The target was an HTH LytTR-type domain-containing protein from bacteria.

Target sequence: MSIVYAQKDVRVSRIVDFVESVEQRIKCENGSTDIMVNASDIFYCESVKKTTFVHVAGNTYRTDHRLYDLAEKLQDCGFVRVSKSCILNINVLESVKPLFNSRMEAILTTGDKVYINRTYLKNVKQALKGYGA

Starting minibinder sequence: PSREEIEERLYKLFKRFTNAVVSDKKAREEVKKVTKELLKTANFKDKKAVFKVMKKIVKLVFKAIGLKPSKEMDELAEEVVKKFMREFERIVNQ

Here is the predicted structure of the unmutated complex.
Amino acid sequence: MSIVYAQKDVRVSRIVDFVESVEQRIKCENGSTDIMVNASDIFYCESVKKTTFVHVAGNTYRTDHRLYDLAEKLQDCGFVRVSKSCILNINVLESVKPLFNSRMEAILTTGDKVYINRTYLKNVKQALKGYGA
Amino acid sequence: PSREEIEERLYKLFKRFTNAVVSDKKAREEVKKVTKELLKTANFKDKKAVFKVMKKIVKLVFKAIGLKPSKEMDELAEEVVKKFMREFERIVNQ
Repeated sequence: MSIVYAQKDVRVSRIVDFVESVEQRIKCENGSTDIMVNASDIFYCESVKKTTFVHVAGNTYRTDHRLYDLAEKLQDCGFVRVSKSCILNINVLESVKPLFNSRMEAILTTGDKVYINRTYLKNVKQALKGYGA
Repeated sequence: PSREEIEERLYKLFKRFTNAVVSDKKAREEVKKVTKELLKTANFKDKKAVFKVMKKIVKLVFKAIGLKPSKEMDELAEEVVKKFMREFERIVNQ
């Protein structure tokens, strides 16, 4: 029933996407302690030298998940690839600012900035078309 | 967890919901303001009271994005609240 309404109304689609992100949890590490992080709390994930980091408000956690696994696992939760090494949660996007050379600066609800490479701009623009009243 | 901790964590959940769903910046701020007021007075020891407060907040968000009241929208709101109640249960039981 909810899926039918989501297909017909972008506003309902956004509600469903957010709700799905609350239920998705990612196992991460906080020092030596394992923690479960809700997808809705994740701002972006990035891969640095085969290590995957999960960024939340005020903290960065390591995860054993590979970035490509996270991208697939979170694809229905509003995560969009913005570079070869980064996926961004569109649900925590405050605004986007165009830059010279067809790049964009994503400003997150924390004030953090993430840059969208030209190659991935289409992905972000398509995701943003679904956001709105 | 203290009442203040529960209130803060629920407010963060609803703030993220509002930011994800409501695109108009003035509407976002109004929804967040009313959300904070409703959570401030909620009885977190009464699950039925929490459900009703959450449903009121969800319906406030629906109104802010122009979703008209209907049987289908009421059912969606209850479905959303049921899922947010799971998060509430986790917060309370940590």

All structures and binding effects were computed rather than measured.

## Mutant 1: L13M

L13M was predicted to improve target engagement relative to the starting design. In helix 1 of the binder, L13 had rested against target F18, whereas the methionine only grazed target F18 and V22. Elsewhere, binder K12 gained a salt bridge with target D41, binder A20 a backbone hydrogen bond to target R14, and binder E79 a contact with target M1, while binder V21 lost contact with target R14. The benefit may therefore have come from a flexible side chain letting the surrounding interface settle differently. L13M was carried forward.

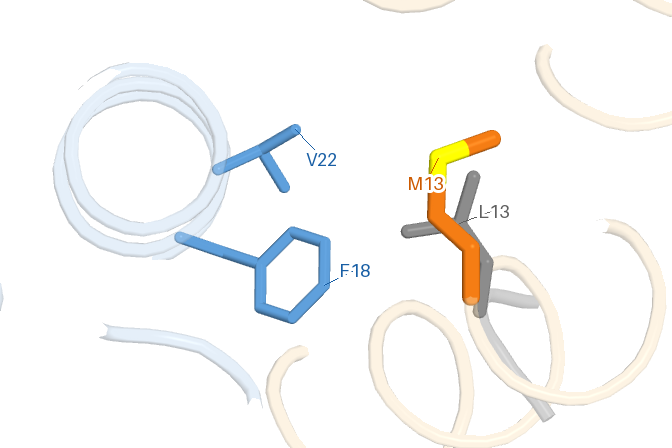
L13M with target F18 and V22, showing the old side chain in gray, the new one in orange and target residues in blue. These views use one predicted model apiece and draw its polar contacts as dashes; a bond that most other predictions lack is treated as absent in the text.

## Mutant 2: A20S

Given A20S, the binder was expected to fall short of the best design so far. The helix 1 alanine had nestled against target F18 and N91 and made a backbone hydrogen bond to target R14. Serine exchanged these contacts for a hydrogen bond to target N91, and the salt bridge between binder K12 and target D41 disappeared. The new polar bond apparently did not repay the lost packing, and A20 was retained.

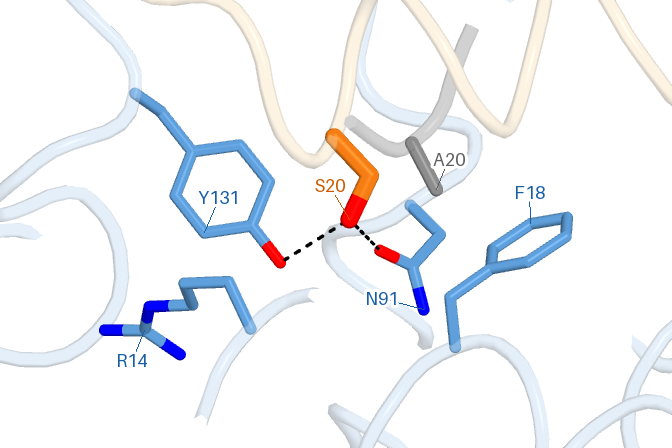
A20S with target R14, F18, N91 and Y131.

## Mutant 3: R16K

The R16K mutant was predicted to bind more tightly than the best design so far. Like arginine, lysine at this helix 1 position lay against target F18 and formed a salt bridge with target D41. It gave up contact with target F43 but added a hydrogen bond to target S40, while binder E87 lost its hydrogen bond to target N38. The compact amine may have suited the site beside target S40 and D41 better than the broad guanidinium group. R16K was carried forward with L13M.

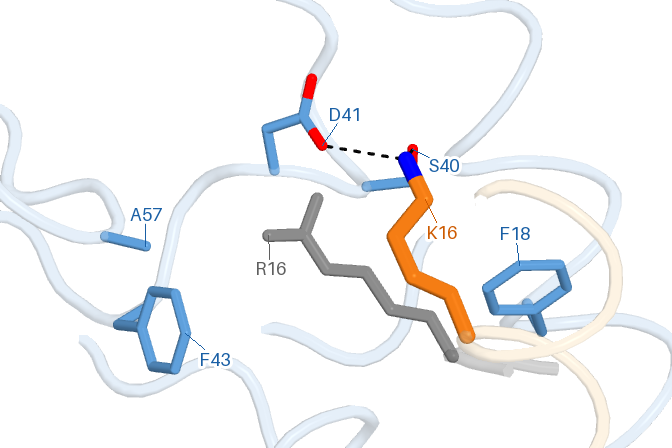
R16K with target F18, S40, D41, F43 and A57.

## Mutant 4: V21T

V21T left the modelled binder about as sticky toward the target as the best design so far. Valine and threonine have similar branched shapes, and both leaned on target I15 from helix 1. The added hydroxyl brought no new interaction, and V21 was kept.

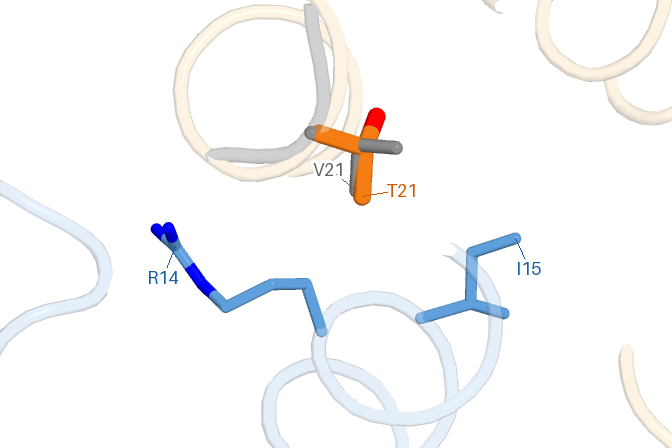
V21T with target R14 and I15.

## Mutant 5: A20Y and L67W

With A20Y and L67W together, affinity was estimated to be far lower than that of the best design so far. Binder Y20 still met target F18 and N91, and the tryptophan in the loop after helix 3 reached beyond target R11 to V12 and I15. However, the hydrogen bonds from binder K16 to target S40 and from the binder G66 backbone to target R11 were lost, as was the contact of binder L76 with target V12. The larger rings probably displaced their neighbours, although neither mutation could be blamed individually. Both were discarded.

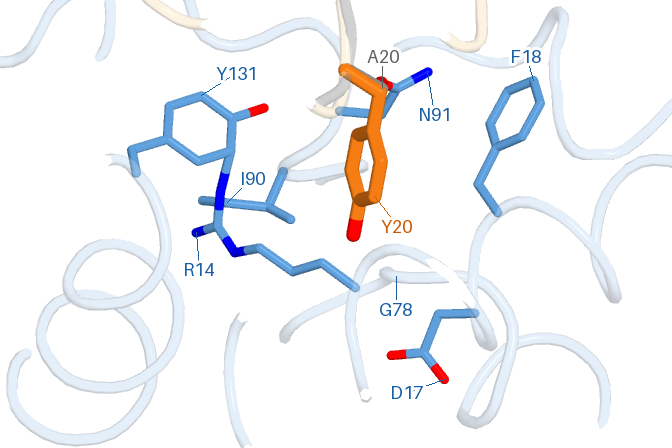
A20Y with nearby target residues, including R14, D17, F18, N91 and Y131.

## Mutant 6: N19L

After N19L, computed target engagement was comparable to that of the best design so far. The helix 1 asparagine had only brushed target Y131, and leucine found no lasting partner. Extra hydrophobic surface seemed to offer little at this peripheral position, and the mutation was not adopted.

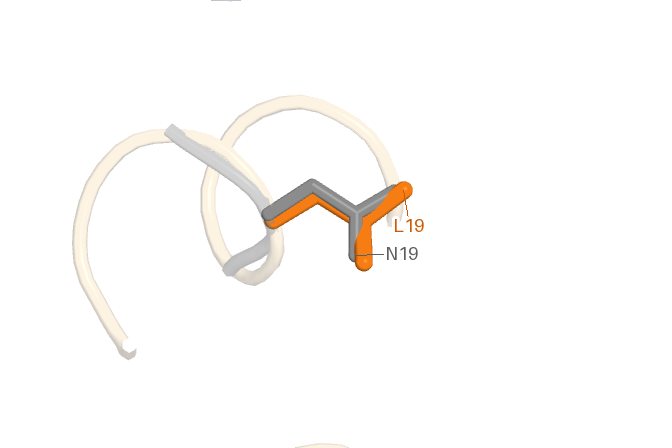
N19L, with no target residue near enough to be drawn.

## Mutant 7: K83E

Given K83E, the binder was expected to fall far short of the best design so far. From helix 4, the lysine had lain against target V19 and E23 and formed salt bridges with target E20 and E23. Glutamate touched target M1 and V19 but placed a negative charge near target E23, which also lost its salt bridge to binder R86. Replacing attraction with repulsion at this acidic patch was the likely cause, and K83 was retained.

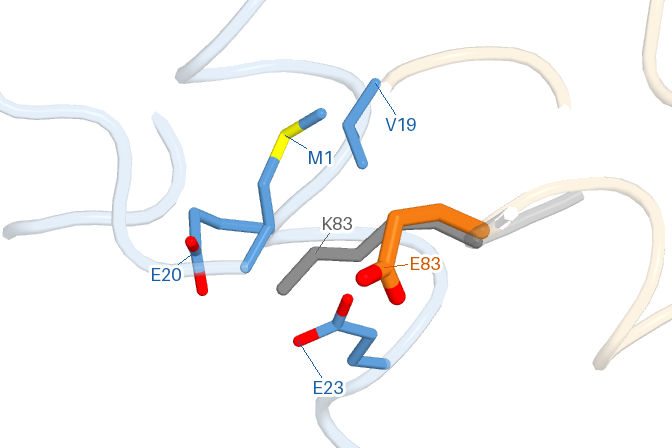
K83E with target M1, V19, E20 and E23.

## Mutant 8: E79D

The E79D mutant was predicted to bind about as tightly as the best design so far. The helix 4 glutamate had made only glancing contact with target M1 and S2. The shorter aspartate preserved the charge and settled against target I3, while binder R90 gained packing with target R25. These shifts brought no evident advantage, so E79 stayed.

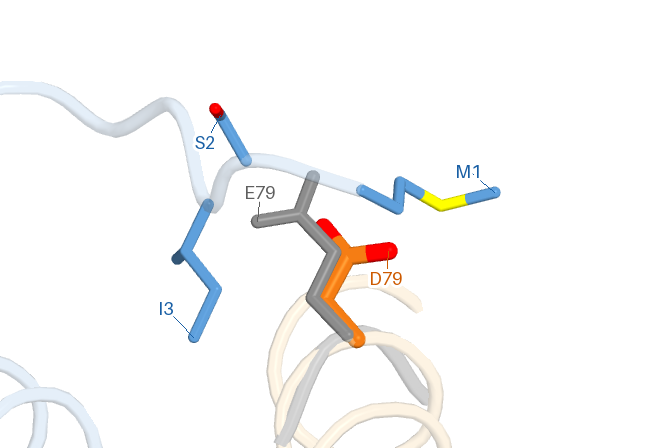
E79D with target M1, S2 and I3.

## Mutant 9: F17L

F17L made the modelled binder less sticky toward the target than the best design so far. The phenylalanine in helix 1 had spanned target I15 and F18, about a turn apart on a target helix. Leucine reached only F18, suggesting that a smaller aliphatic side chain could not cover this hydrophobic surface. F17 was retained.

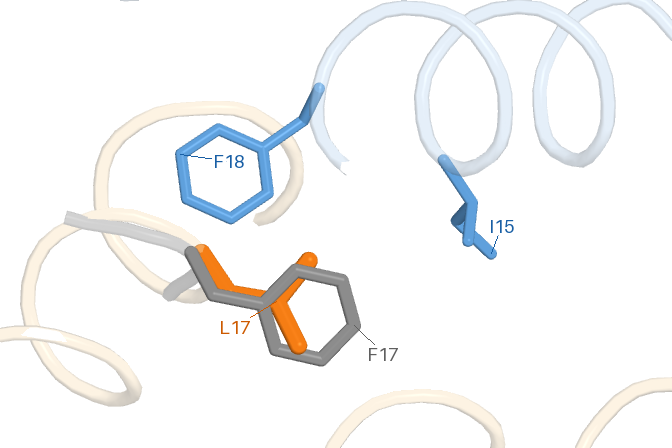
F17L with target I15 and F18.

## Mutant 10: T41A and E79A

The affinity of the T41A and E79A double mutant was estimated to be far below that of the best design so far. Binder position 41, in helix 2, had no persistent target contact before or after. Binder position 79 merely traded a light touch on target M1 and S2 for one on target I3. The contacts did not explain so large a loss, and the two mutations could not be separated. Neither was kept.

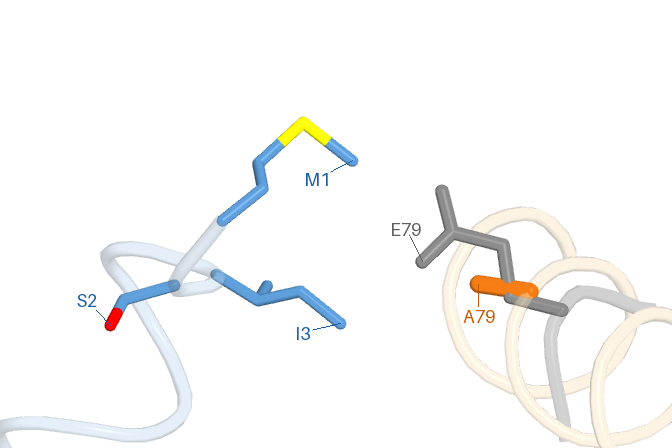
E79A with target M1, S2 and I3.

## Mutant 11: F17W

F17W was predicted to reduce target engagement sharply relative to the best design so far. Whereas phenylalanine had fitted against target I15 and F18, the tryptophan mutant could not be placed reliably, leaving its contacts unknown. The larger indole may not have fitted the available space. The mutation was rejected.

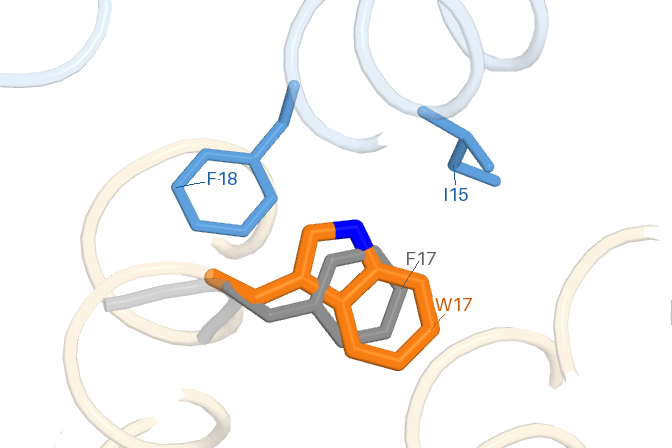
F17W with target I15 and F18.

## Mutant 12: R86Q

Given R86Q, the binder was expected to trail the best design so far. The helix 4 arginine had formed a salt bridge with target E23, which the neutral glutamine only skimmed. Binder K83 also lost its salt bridge with target E20. As with K83E, the result suggested a preference for positive charge opposite these glutamates, and R86 was retained.

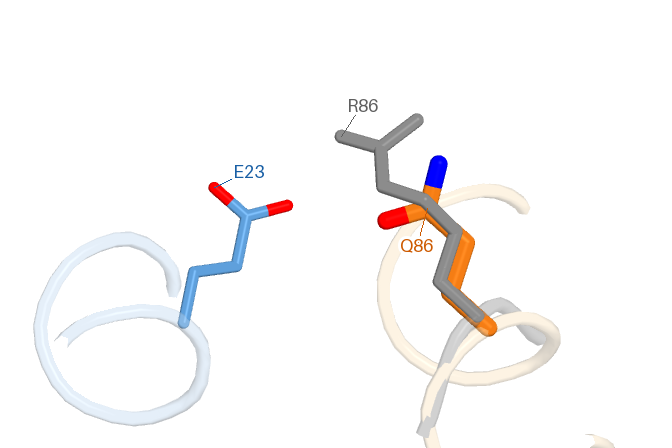
R86Q with target E23.

## Mutant 13: S23P and L76F

The mutant combining S23P and L76F was predicted to bind more tightly than the best design so far. In the loop after binder helix 1, serine had scarcely reached target Y131, whereas proline sat against target Y131 and G132. Nearby, binder V21 gained a backbone hydrogen bond to target Y131. In helix 4, leucine had contacted target M1 and V12, whereas phenylalanine covered target V12, I15 and V16.

Proline may have steadied the loop, and the aromatic ring may have buried more of the hydrophobic face of the target helix. Neither mutation was examined alone, so the gain could only be assigned to the pair. Both were carried forward with L13M and R16K.

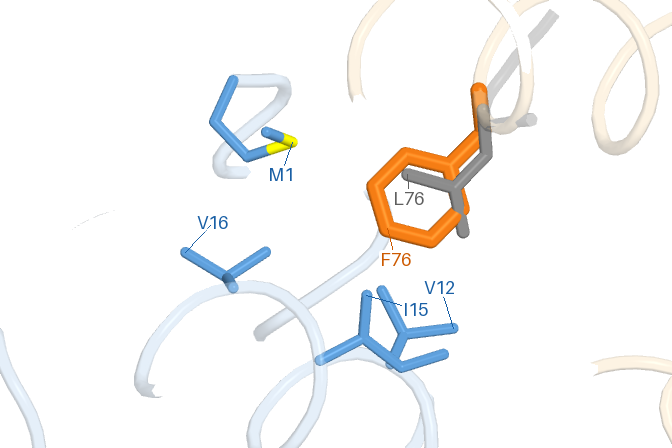
L76F with target M1, V12, I15 and V16.

## Mutant 14: E75D

E75D made no appreciable difference to predicted stickiness compared with the best design so far. Neither acidic side chain held a stable contact with the target from this helix 4 position, consistent with a conservative change outside the binding surface. E75 was kept.

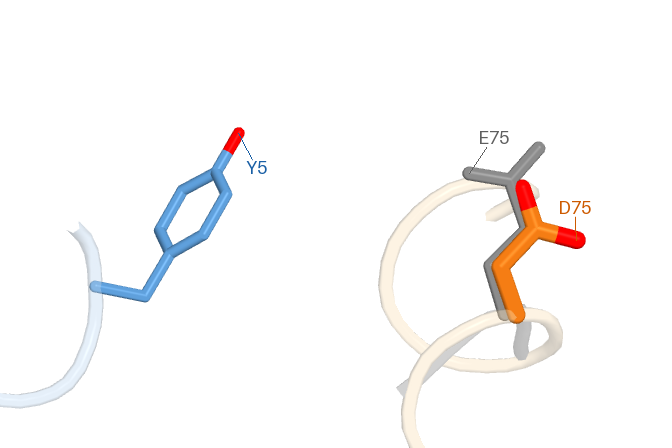
E75D with target Y5.

## Mutant 15: F17I

The affinity of the F17I mutant was estimated to be much lower than that of the best design so far. Like leucine, isoleucine retained contact with target F18 but lost target I15. In addition, binder A20 came away from target F18, and the hydrogen bonds of binder K16 to target S40 and binder V21 to target Y131 disappeared. The smaller, beta-branched side chain appeared to unsettle the neighbouring stretch of helix 1, and F17 was again retained.

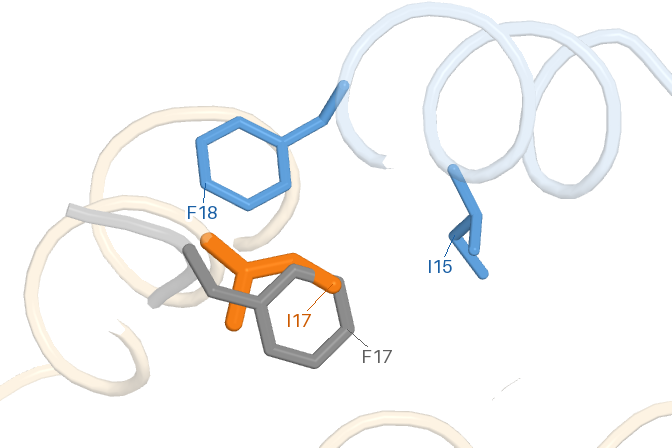
F17I with target I15 and F18.

## Mutant 16: F84Y and E87D

Together, F84Y and E87D greatly reduced computed target engagement relative to the best design so far. In helix 4, binder F84 had pressed against target F18 and V19, but tyrosine only grazed target F18 and V22. Binder E87 had contacted target V22 and formed a salt bridge with target R25, whereas aspartate kept just a faint contact with V22. Binder K16 also lost its hydrogen bond to target S40. A hydroxyl in a hydrophobic site and an acid too short to reach its partner were both plausible causes, but their shares were unresolved. Both mutations were discarded.

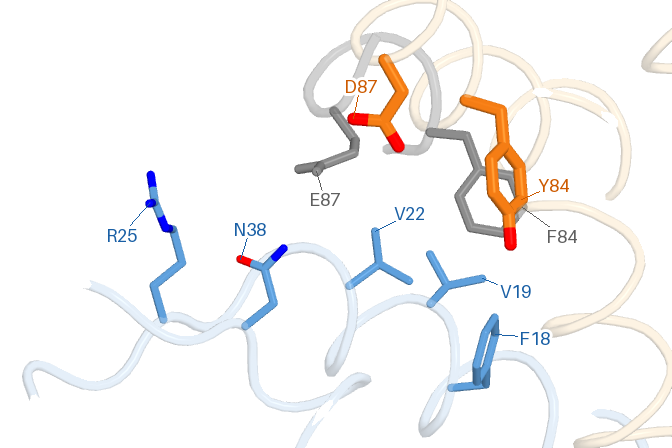
F84Y and E87D with target F18, V19, V22, R25 and N38.

## Final design and target preferences

The best design overall was mutant 13, which carried L13M, R16K, S23P and L76F and was predicted to bind far better than the starting design.

Final sequence: PSREEIEERLYKMFKKFTNAVVPDKKAREEVKKVTKELLKTANFKDKKAVFKVMKKIVKLVFKAIGLKPSKEMDEFAEEVVKKFMREFERIVNQ

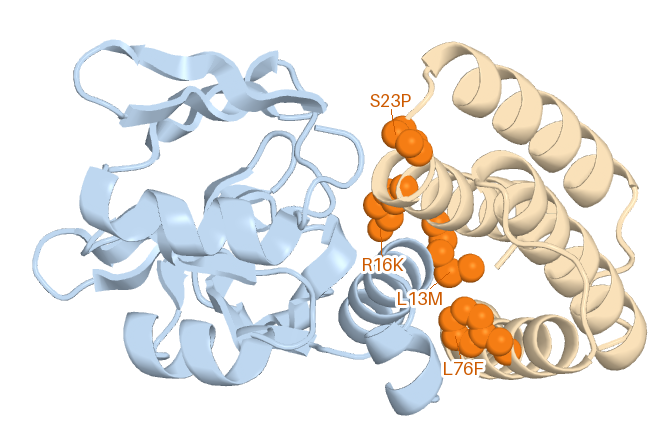
The whole final complex, with the target in pale blue, the binder in pale orange and the side chains that differ from the start as orange spheres.

The predictions favored close hydrophobic coverage of the target helix bearing V12, I15, V16, F18 and V19. Binder F17, F62, F76, V80 and F84 supplied much of it, helped by A20 and V21. Shape mattered: phenylalanine at binder position 17 outperformed leucine, isoleucine and tryptophan, and alanine at 20 outperformed serine. Methionine was preferred to leucine at 13 despite little direct contact, and phenylalanine at 76 was favored jointly with proline at 23, which met target Y131 and G132.

Around this core, the predictions favored complementary charge, with lysine at binder position 16 beside target S40 and D41, and positive side chains at 83 and 86 opposite target E20 and E23. The final model also paired binder E87 with target R25, binder K25 and R28 with target E94, and the backbone of binder I65 and G66 with target R11, although these interactions were not probed in isolation.

The substitutions V21T, N19L, E79D and E75D made little predicted difference. The predictions argued against replacing binder F17, making position 20 polar, and removing or reversing the positive charge facing the target glutamates. They also disfavored, as pairs, the added bulk of A20Y with L67W, the polar ring and shortened acid of F84Y with E87D, and the truncations of T41A with E79A.